Interviewer: The target is a thioesterase domain-containing protein from Alphaproteobacteria, with this sequence: MSDHAQTFLDIGMKQPSQSSQTLGFKLIEMDVKAGTARVEFAGKPEFANPTGFIQGGFLSAMLDDVMGMMAMLKVAPKSFASTIDLHVHYLRPVRIGKIEVAARITNKGPSIMFAEADLYDCRGKVSAKATSALAITPLQIKSDL

The starting design is a 74-residue minibinder: SADEASRRRVEELVDEMLRLAAPDDEFLRNYIGEHGFIAHQPGLNAAAQQVMIDRLEELAPMVREAARRRARRQ

Predicted starting complex, target first:
Amino acid sequence: MSDHAQTFLDIGMKQPSQSSQTLGFKLIEMDVKAGTARVEFAGKPEFANPTGFIQGGFLSAMLDDVMGMMAMLKVAPKSFASTIDLHVHYLRPVRIGKIEVAARITNKGPSIMFAEADLYDCRGKVSAKATSALAITPLQIKSDL
Amino acid sequence: SADEASRRRVEELVDEMLRLAAPDDEFLRNYIGEHGFIAHQPGLNAAAQQVMIDRLEELAPMVREAARRRARRQ
């Protein structure tokens, strides 16, 4: 147990999850078949403007992170998903504190899929909404050179 | 116990694939790592964890085959 955990850490879990770690990503629940997830994020002081409200760009990153994760899992392992666009409506200012994102894959074709997400502030009020289109690309594994 | 076995299986698959993946195949290494990160999330229910294991079990042969092809050419 500990030997495997240490090896796993030594090889590194630092890959794409670094942005998720910065945002404070914590999975609440996920249903890959349904294409849904709920994730908690940390609205950290360093993300806030001087008035104590989280800059919209960080909220957009949280929304994108969950929609992108669900899109990837929907097509893995033969393919991956790449965001084509991200549209965010900021409905209410968001204070420092816990943030929750609920995301779902709404449509999937052979080449493109669509996702939606809602962001909730620490009081549970929907404070931003997003939609995204994502391209589906076959995974290519380097076998030469 | 069952959850522990599942987490151990995820660790074994990710560790094997990262050892086998070409050192300069950064995209694949990130892809493997991202799956491992999600599969280790404490909020993952049993059904979702099984999906993650199934995906890793399906990915692993692809990585092994690429590694075998590289070994034959060396």

Where do they meet?

Designer: The binder's second and third helices cover a largely hydrophobic surface that includes target F25, M30, M69, M72, L73, P77 and F80. The loop after the binder's first helix and the end of its third meet the target's tail, around I141 to D144. All the structures and binding effects here are computed predictions, not laboratory measurements.

Interviewer: Does F37W+P61A weaken binding?

Designer: No, it is predicted to strengthen it, and becomes the best design so far. In the binder's second helix, F37 touches target F25, while the larger W37 also reaches P16, S17 and S20. Position 61, in the third helix, has no lasting target contact, though alanine generally suits a helix better than proline. Wider coverage or a steadier helix could be responsible, and this trial cannot separate them.

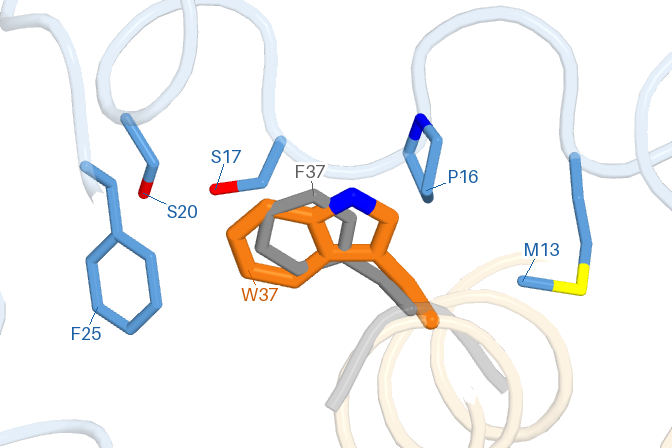
F37W beside target P16, S17, S20 and F25, with the old side chain gray, the new one orange and target residues blue. In every panel, a dashed line is a polar contact in that particular model; the text goes by what most predictions agree on, which may be fewer bonds.

Interviewer: Does E58I+L59R improve affinity?

Designer: No, predicted affinity drops sharply. Both original residues, in the binder's third helix, rest against target P77. The variant cannot be placed reliably on the target, so there are no new contacts to read. Removing an acid and adding a base near target K78 may be unfavorable, but that is an inference.

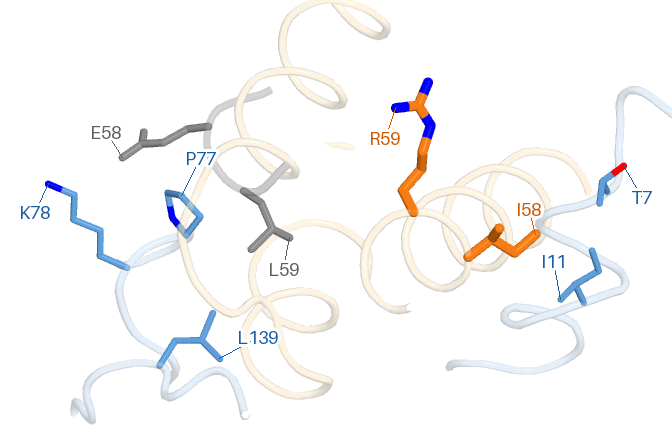
E58I+L59R laid onto the earlier design's pose, near target P77, K78 and L139.

Interviewer: Gain, loss or no change from D24W+W37L?

Designer: A large predicted loss. Binder D24, in the first loop, makes a salt bridge and a backbone hydrogen bond with target K142, which tryptophan merely leans against. L37 loses the ring's contacts with target P16, S17, S20 and F25, and the binder shifts. Two attachment points change together, so neither takes the blame alone.

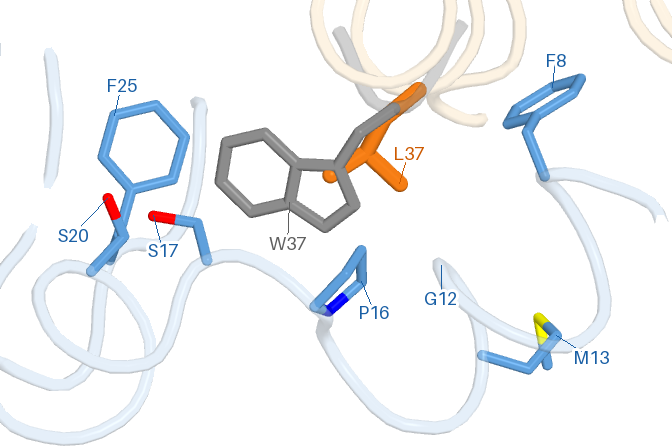
W37L with target P16, S17, S20 and F25.

Interviewer: True or false: R55I strengthens binding.

Designer: True, predicted binding improves, and R55I joins F37W+P61A in the best design so far. In the binder's third helix, R55 donates hydrogen bonds to the backbone of target L73 and A76. Isoleucine gives those up and packs against target A76 and P77, while binder E58 gains a salt bridge to target K78. A compact hydrophobic group probably suits this nonpolar patch better than a long charged one.

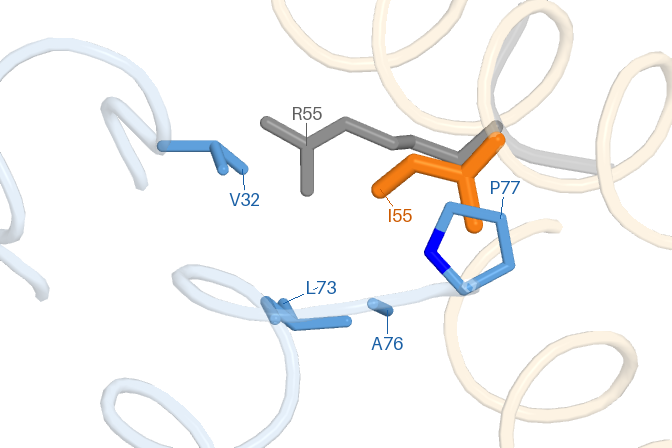
R55I among target V32, L73, A76 and P77.

Interviewer: Does E11A reduce binding?

Designer: No, predicted binding holds, and the best design so far stands. In the binder's first helix, E11 only grazes target F8, and alanine only grazes target A5. There seems to be little to lose here.

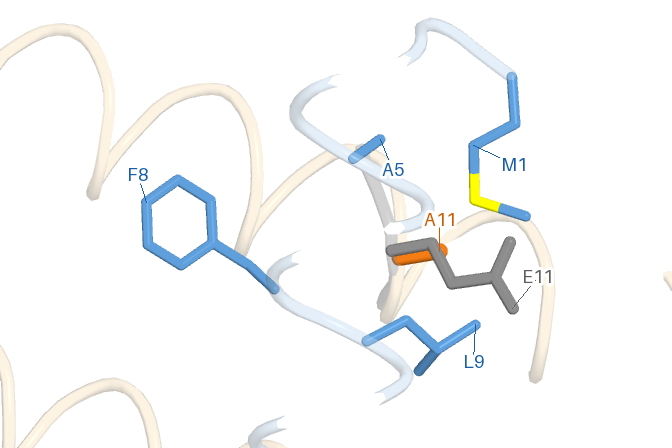
E11A near target A5 and F8.

Interviewer: Relative to the best design so far, is W37R a tighter or a looser binder?

Designer: Looser, by prediction. In that design, binder W37 lies against target S17 and F25, whereas arginine reaches only P16. Binder V14 also loses target F8, and binder A48 loses target M30. With only position 37 changed, this suggests that a broad aromatic face serves the site better than a flexible, charged chain.

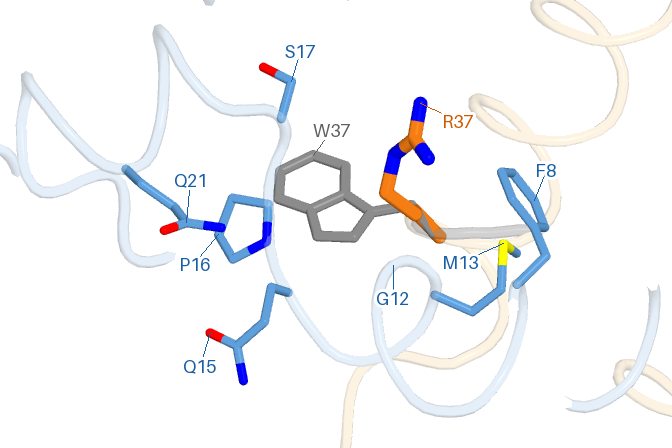
W37R beside target P16 and S17.

Interviewer: Does D24E weaken binding?

Designer: No, binding looks unaffected in the prediction. The longer glutamate keeps the charge but only brushes target K142, without aspartate's salt bridge or backbone hydrogen bond. Those bonds therefore seem dispensable. That points the D24W+W37L loss toward the leucine, although tryptophan's bulk at 24 could also matter.

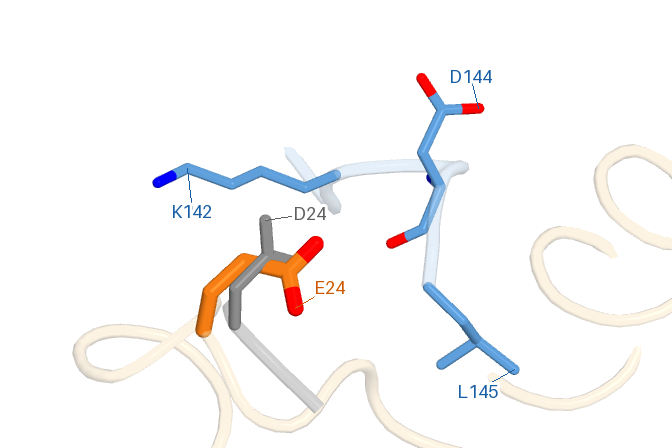
D24E near target K142, D144 and L145.

Interviewer: Can you tell me whether E58F improves affinity?

Designer: It does not: predicted affinity falls steeply. Binder E58 sits against target P77 and pairs with K78, and with phenylalanine no dependable bound arrangement emerges. Both variants with a hydrophobic residue at 58 fare badly, so this edge of the site may need an acidic, or at least polar, side chain. The salt bridge is unlikely to be the whole story, since it is absent from the design that E58I+L59R starts from.

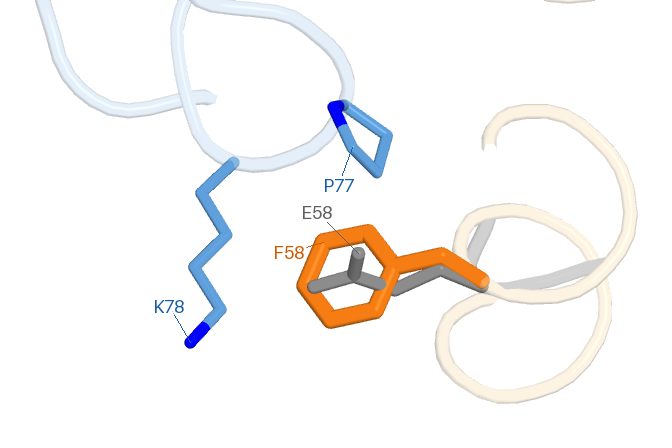
E58F laid onto the earlier design's pose, beside target P77 and K78.

Interviewer: Is V51T a gain, a loss or no change?

Designer: No predicted change. Binder V51, early in the third helix, touches target V32, and so does threonine. The two side chains share a branched shape, which apparently matters more here than swapping a methyl for a hydroxyl.

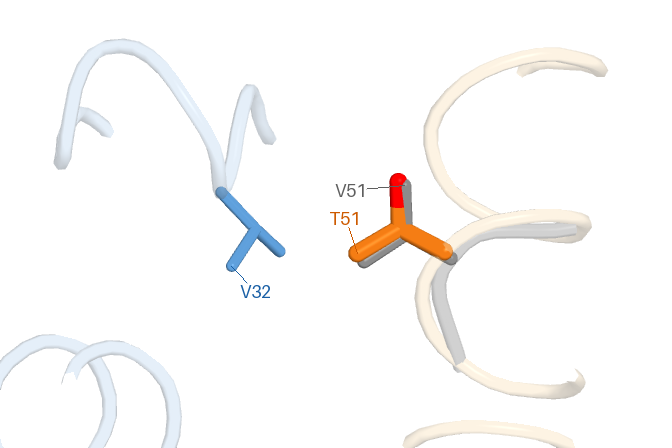
V51T next to target V32.

Interviewer: True or false: L28R+R70Y strengthens binding.

Designer: False; predicted binding gets much weaker. In the binder's second helix, R28 still meets target I141, but puts a charge where leucine offers a hydrophobic partner. In the third helix, Y70 lies along target S143, D144 and L145, without arginine's hydrogen bond to the backbone of K142. Binder D24 also loses its backbone bond to target K142, and binder F27 and H35 lose target F80 and M72, respectively. Either substitution could be unsettling the hold on the tail.

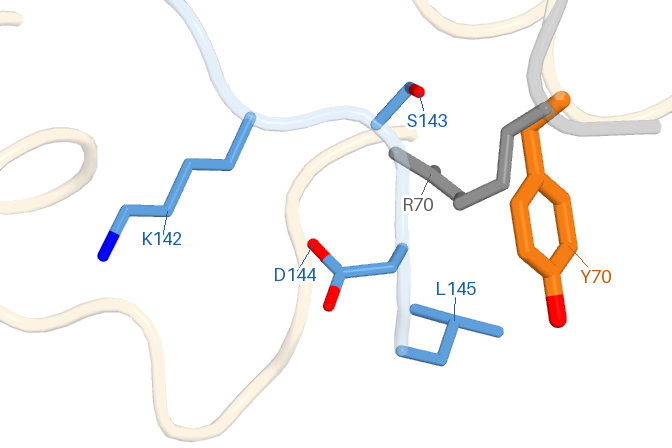
R70Y along target K142, S143, D144 and L145.

Interviewer: Does A2P+I53L reduce binding?

Designer: No, it is expected to hold. Binder position 2 opens the first helix, where proline is usually tolerated, and position 53 in the third helix stays hydrophobic. Neither keeps up a target contact before or after, which fits the outcome.

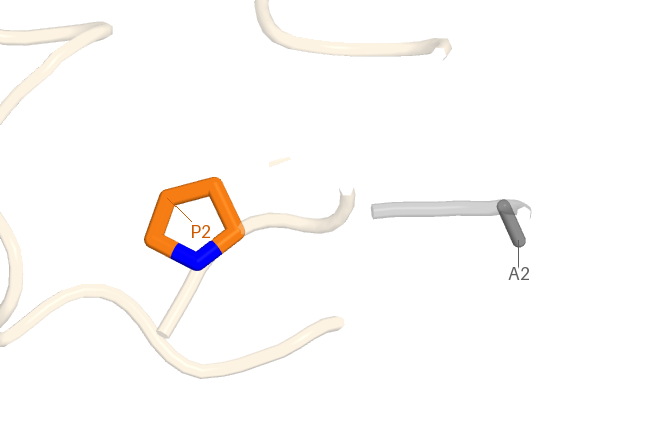
A2P, with the old binder laid onto the new pose and no target residue close enough to draw.

Interviewer: Tighter or looser with V63I?

Designer: Neither; predicted affinity is about that of the best design so far. Valine and isoleucine both just skim target I141 from the binder's third helix, so the extra carbon seems to add no useful packing.

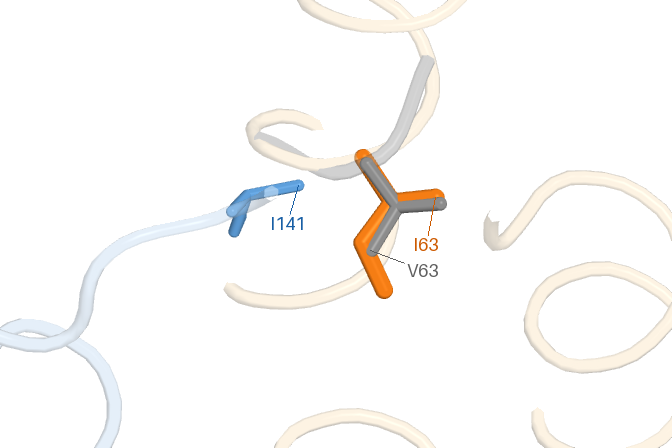
V63I near target I141.

Interviewer: Does L18A weaken binding?

Designer: No, modelled binding looks unaffected. Binder L18, in the first helix, rests on target I11, and alanine still makes that contact. Leucine's extra bulk appears unnecessary.

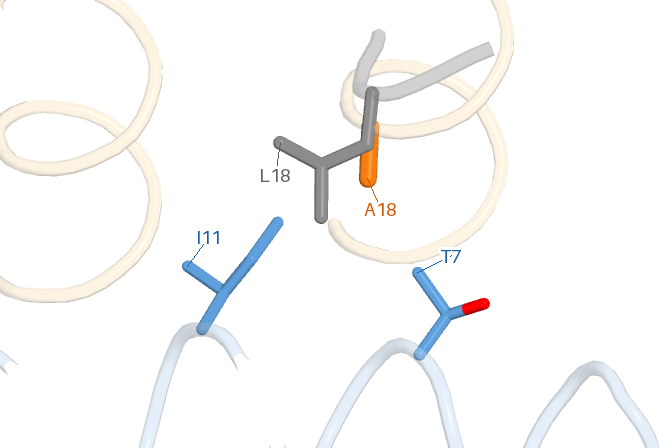
L18A beside target T7 and I11.

Interviewer: Does A22Q improve affinity?

Designer: No, predicted affinity is steady. From the binder's first loop, alanine lightly touches target K142. Glutamine extends toward D144 as well, but both contacts are glancing, and its amide finds no steady hydrogen bond with the target.

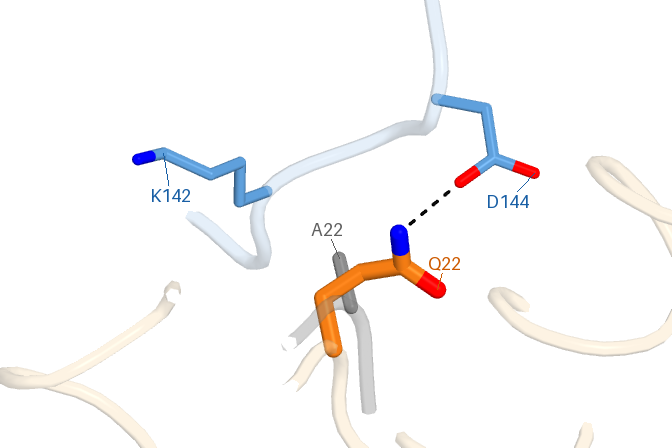
A22Q near target K142 and D144.

Interviewer: Gain, loss or no change from V14F+G36Y?

Designer: No change is predicted. In the binder's first helix, V14 packs against target F8, while phenylalanine meets target K14 instead. In the second helix, G36 grazes target F8, and tyrosine finds no lasting partner. The added rings seem to rearrange peripheral contacts without adding a useful one.

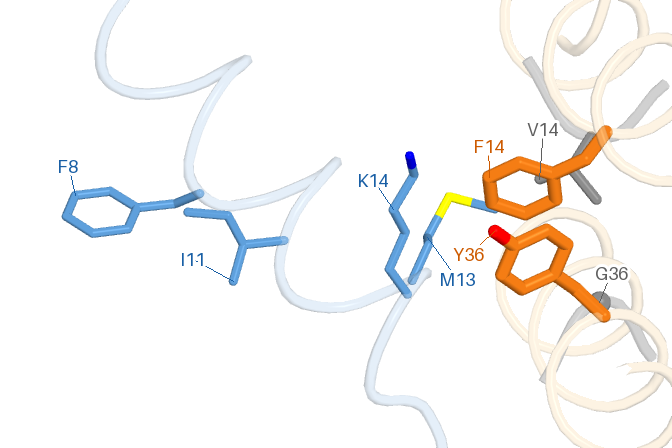
V14F+G36Y with target F8, I11, M13 and K14.

Interviewer: True or false: D25F+Q41E strengthens binding.

Designer: False; predicted binding is far weaker. Binder D25, in the first loop, hydrogen-bonds to the backbone of target K142, and Q41, in the next loop, touches target L27. Neither replacement keeps a steady contact. The binder shifts, its D24 lets go of target K142, and its Y31 loses a hydrogen bond to the backbone of target P77. A phenyl ring cannot stand in for aspartate's hydrogen bond, but a new charge beside target L27 may contribute too.

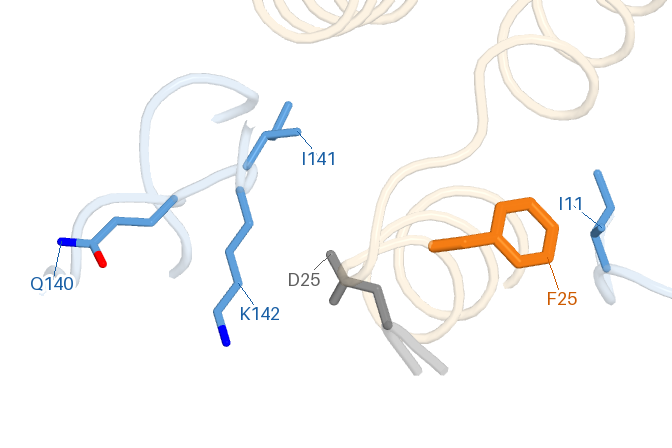
D25F near target Q140, I141 and K142.

Interviewer: Does F27R+H35V reduce binding?

Designer: No, predicted binding holds. In the binder's second helix, F27 contacts target F80 and L139, and arginine keeps only F80. H35 contacts target M72 and A76, and valine keeps only M72. Binder Y31 picks up packing against target A76 and S79, which may compensate.

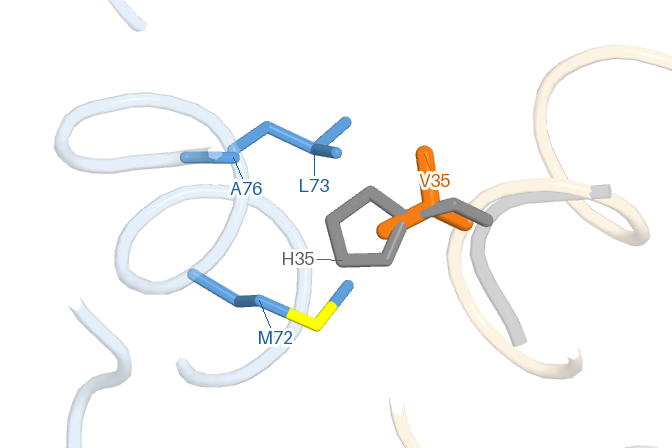
H35V beside target M72, L73 and A76.

Interviewer: Which design is best overall?

Designer: The one carrying F37W+P61A+R55I, which is predicted to bind far better than the start, with a confidently modelled interface. Its sequence is: SADEASRRRVEELVDEMLRLAAPDDEFLRNYIGEHGWIAHQPGLNAAAQQVMIDILEELAAMVREAARRRARRQ

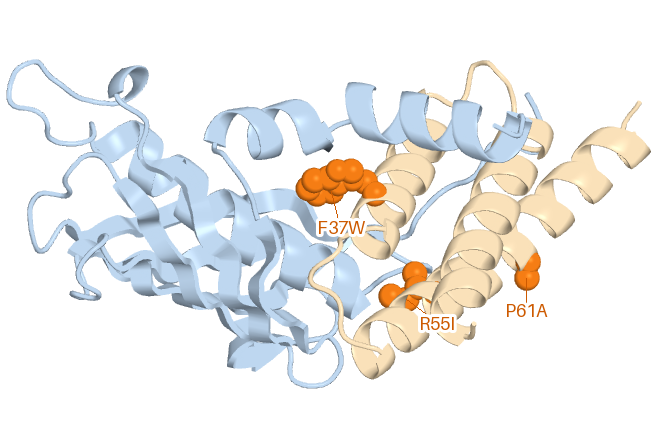
The final complex, with the target pale blue, the binder pale orange and side chains that differ from the start as orange spheres.

Interviewer: What does this target want from a binder?

Designer: The predictions favor a large aromatic at binder position 37, against target S17 and F25, and a compact hydrophobic residue at 55, against target A76 and P77. They favor keeping glutamate at 58, beside target K78. Binder Y31, I38 and M52 cover the central surface, with Y31 also hydrogen-bonding to the target's backbone, though no trial changes them.

At the target's tail, the predictions favor keeping binder L28 against I141, and binder D25 and R70 as partners for the backbone of K142. That evidence comes only from paired substitutions, as does the case for keeping binder Q41 and L59. The tested first-helix positions look tolerant, as do conservative changes at 24, 51 and 63.

The things to avoid are arginine and probably leucine at 37, hydrophobic residues at 58 and, less certainly, new charges against hydrophobic target residues at 28, 41 and 59 or rings in place of the polar groups that hold the tail.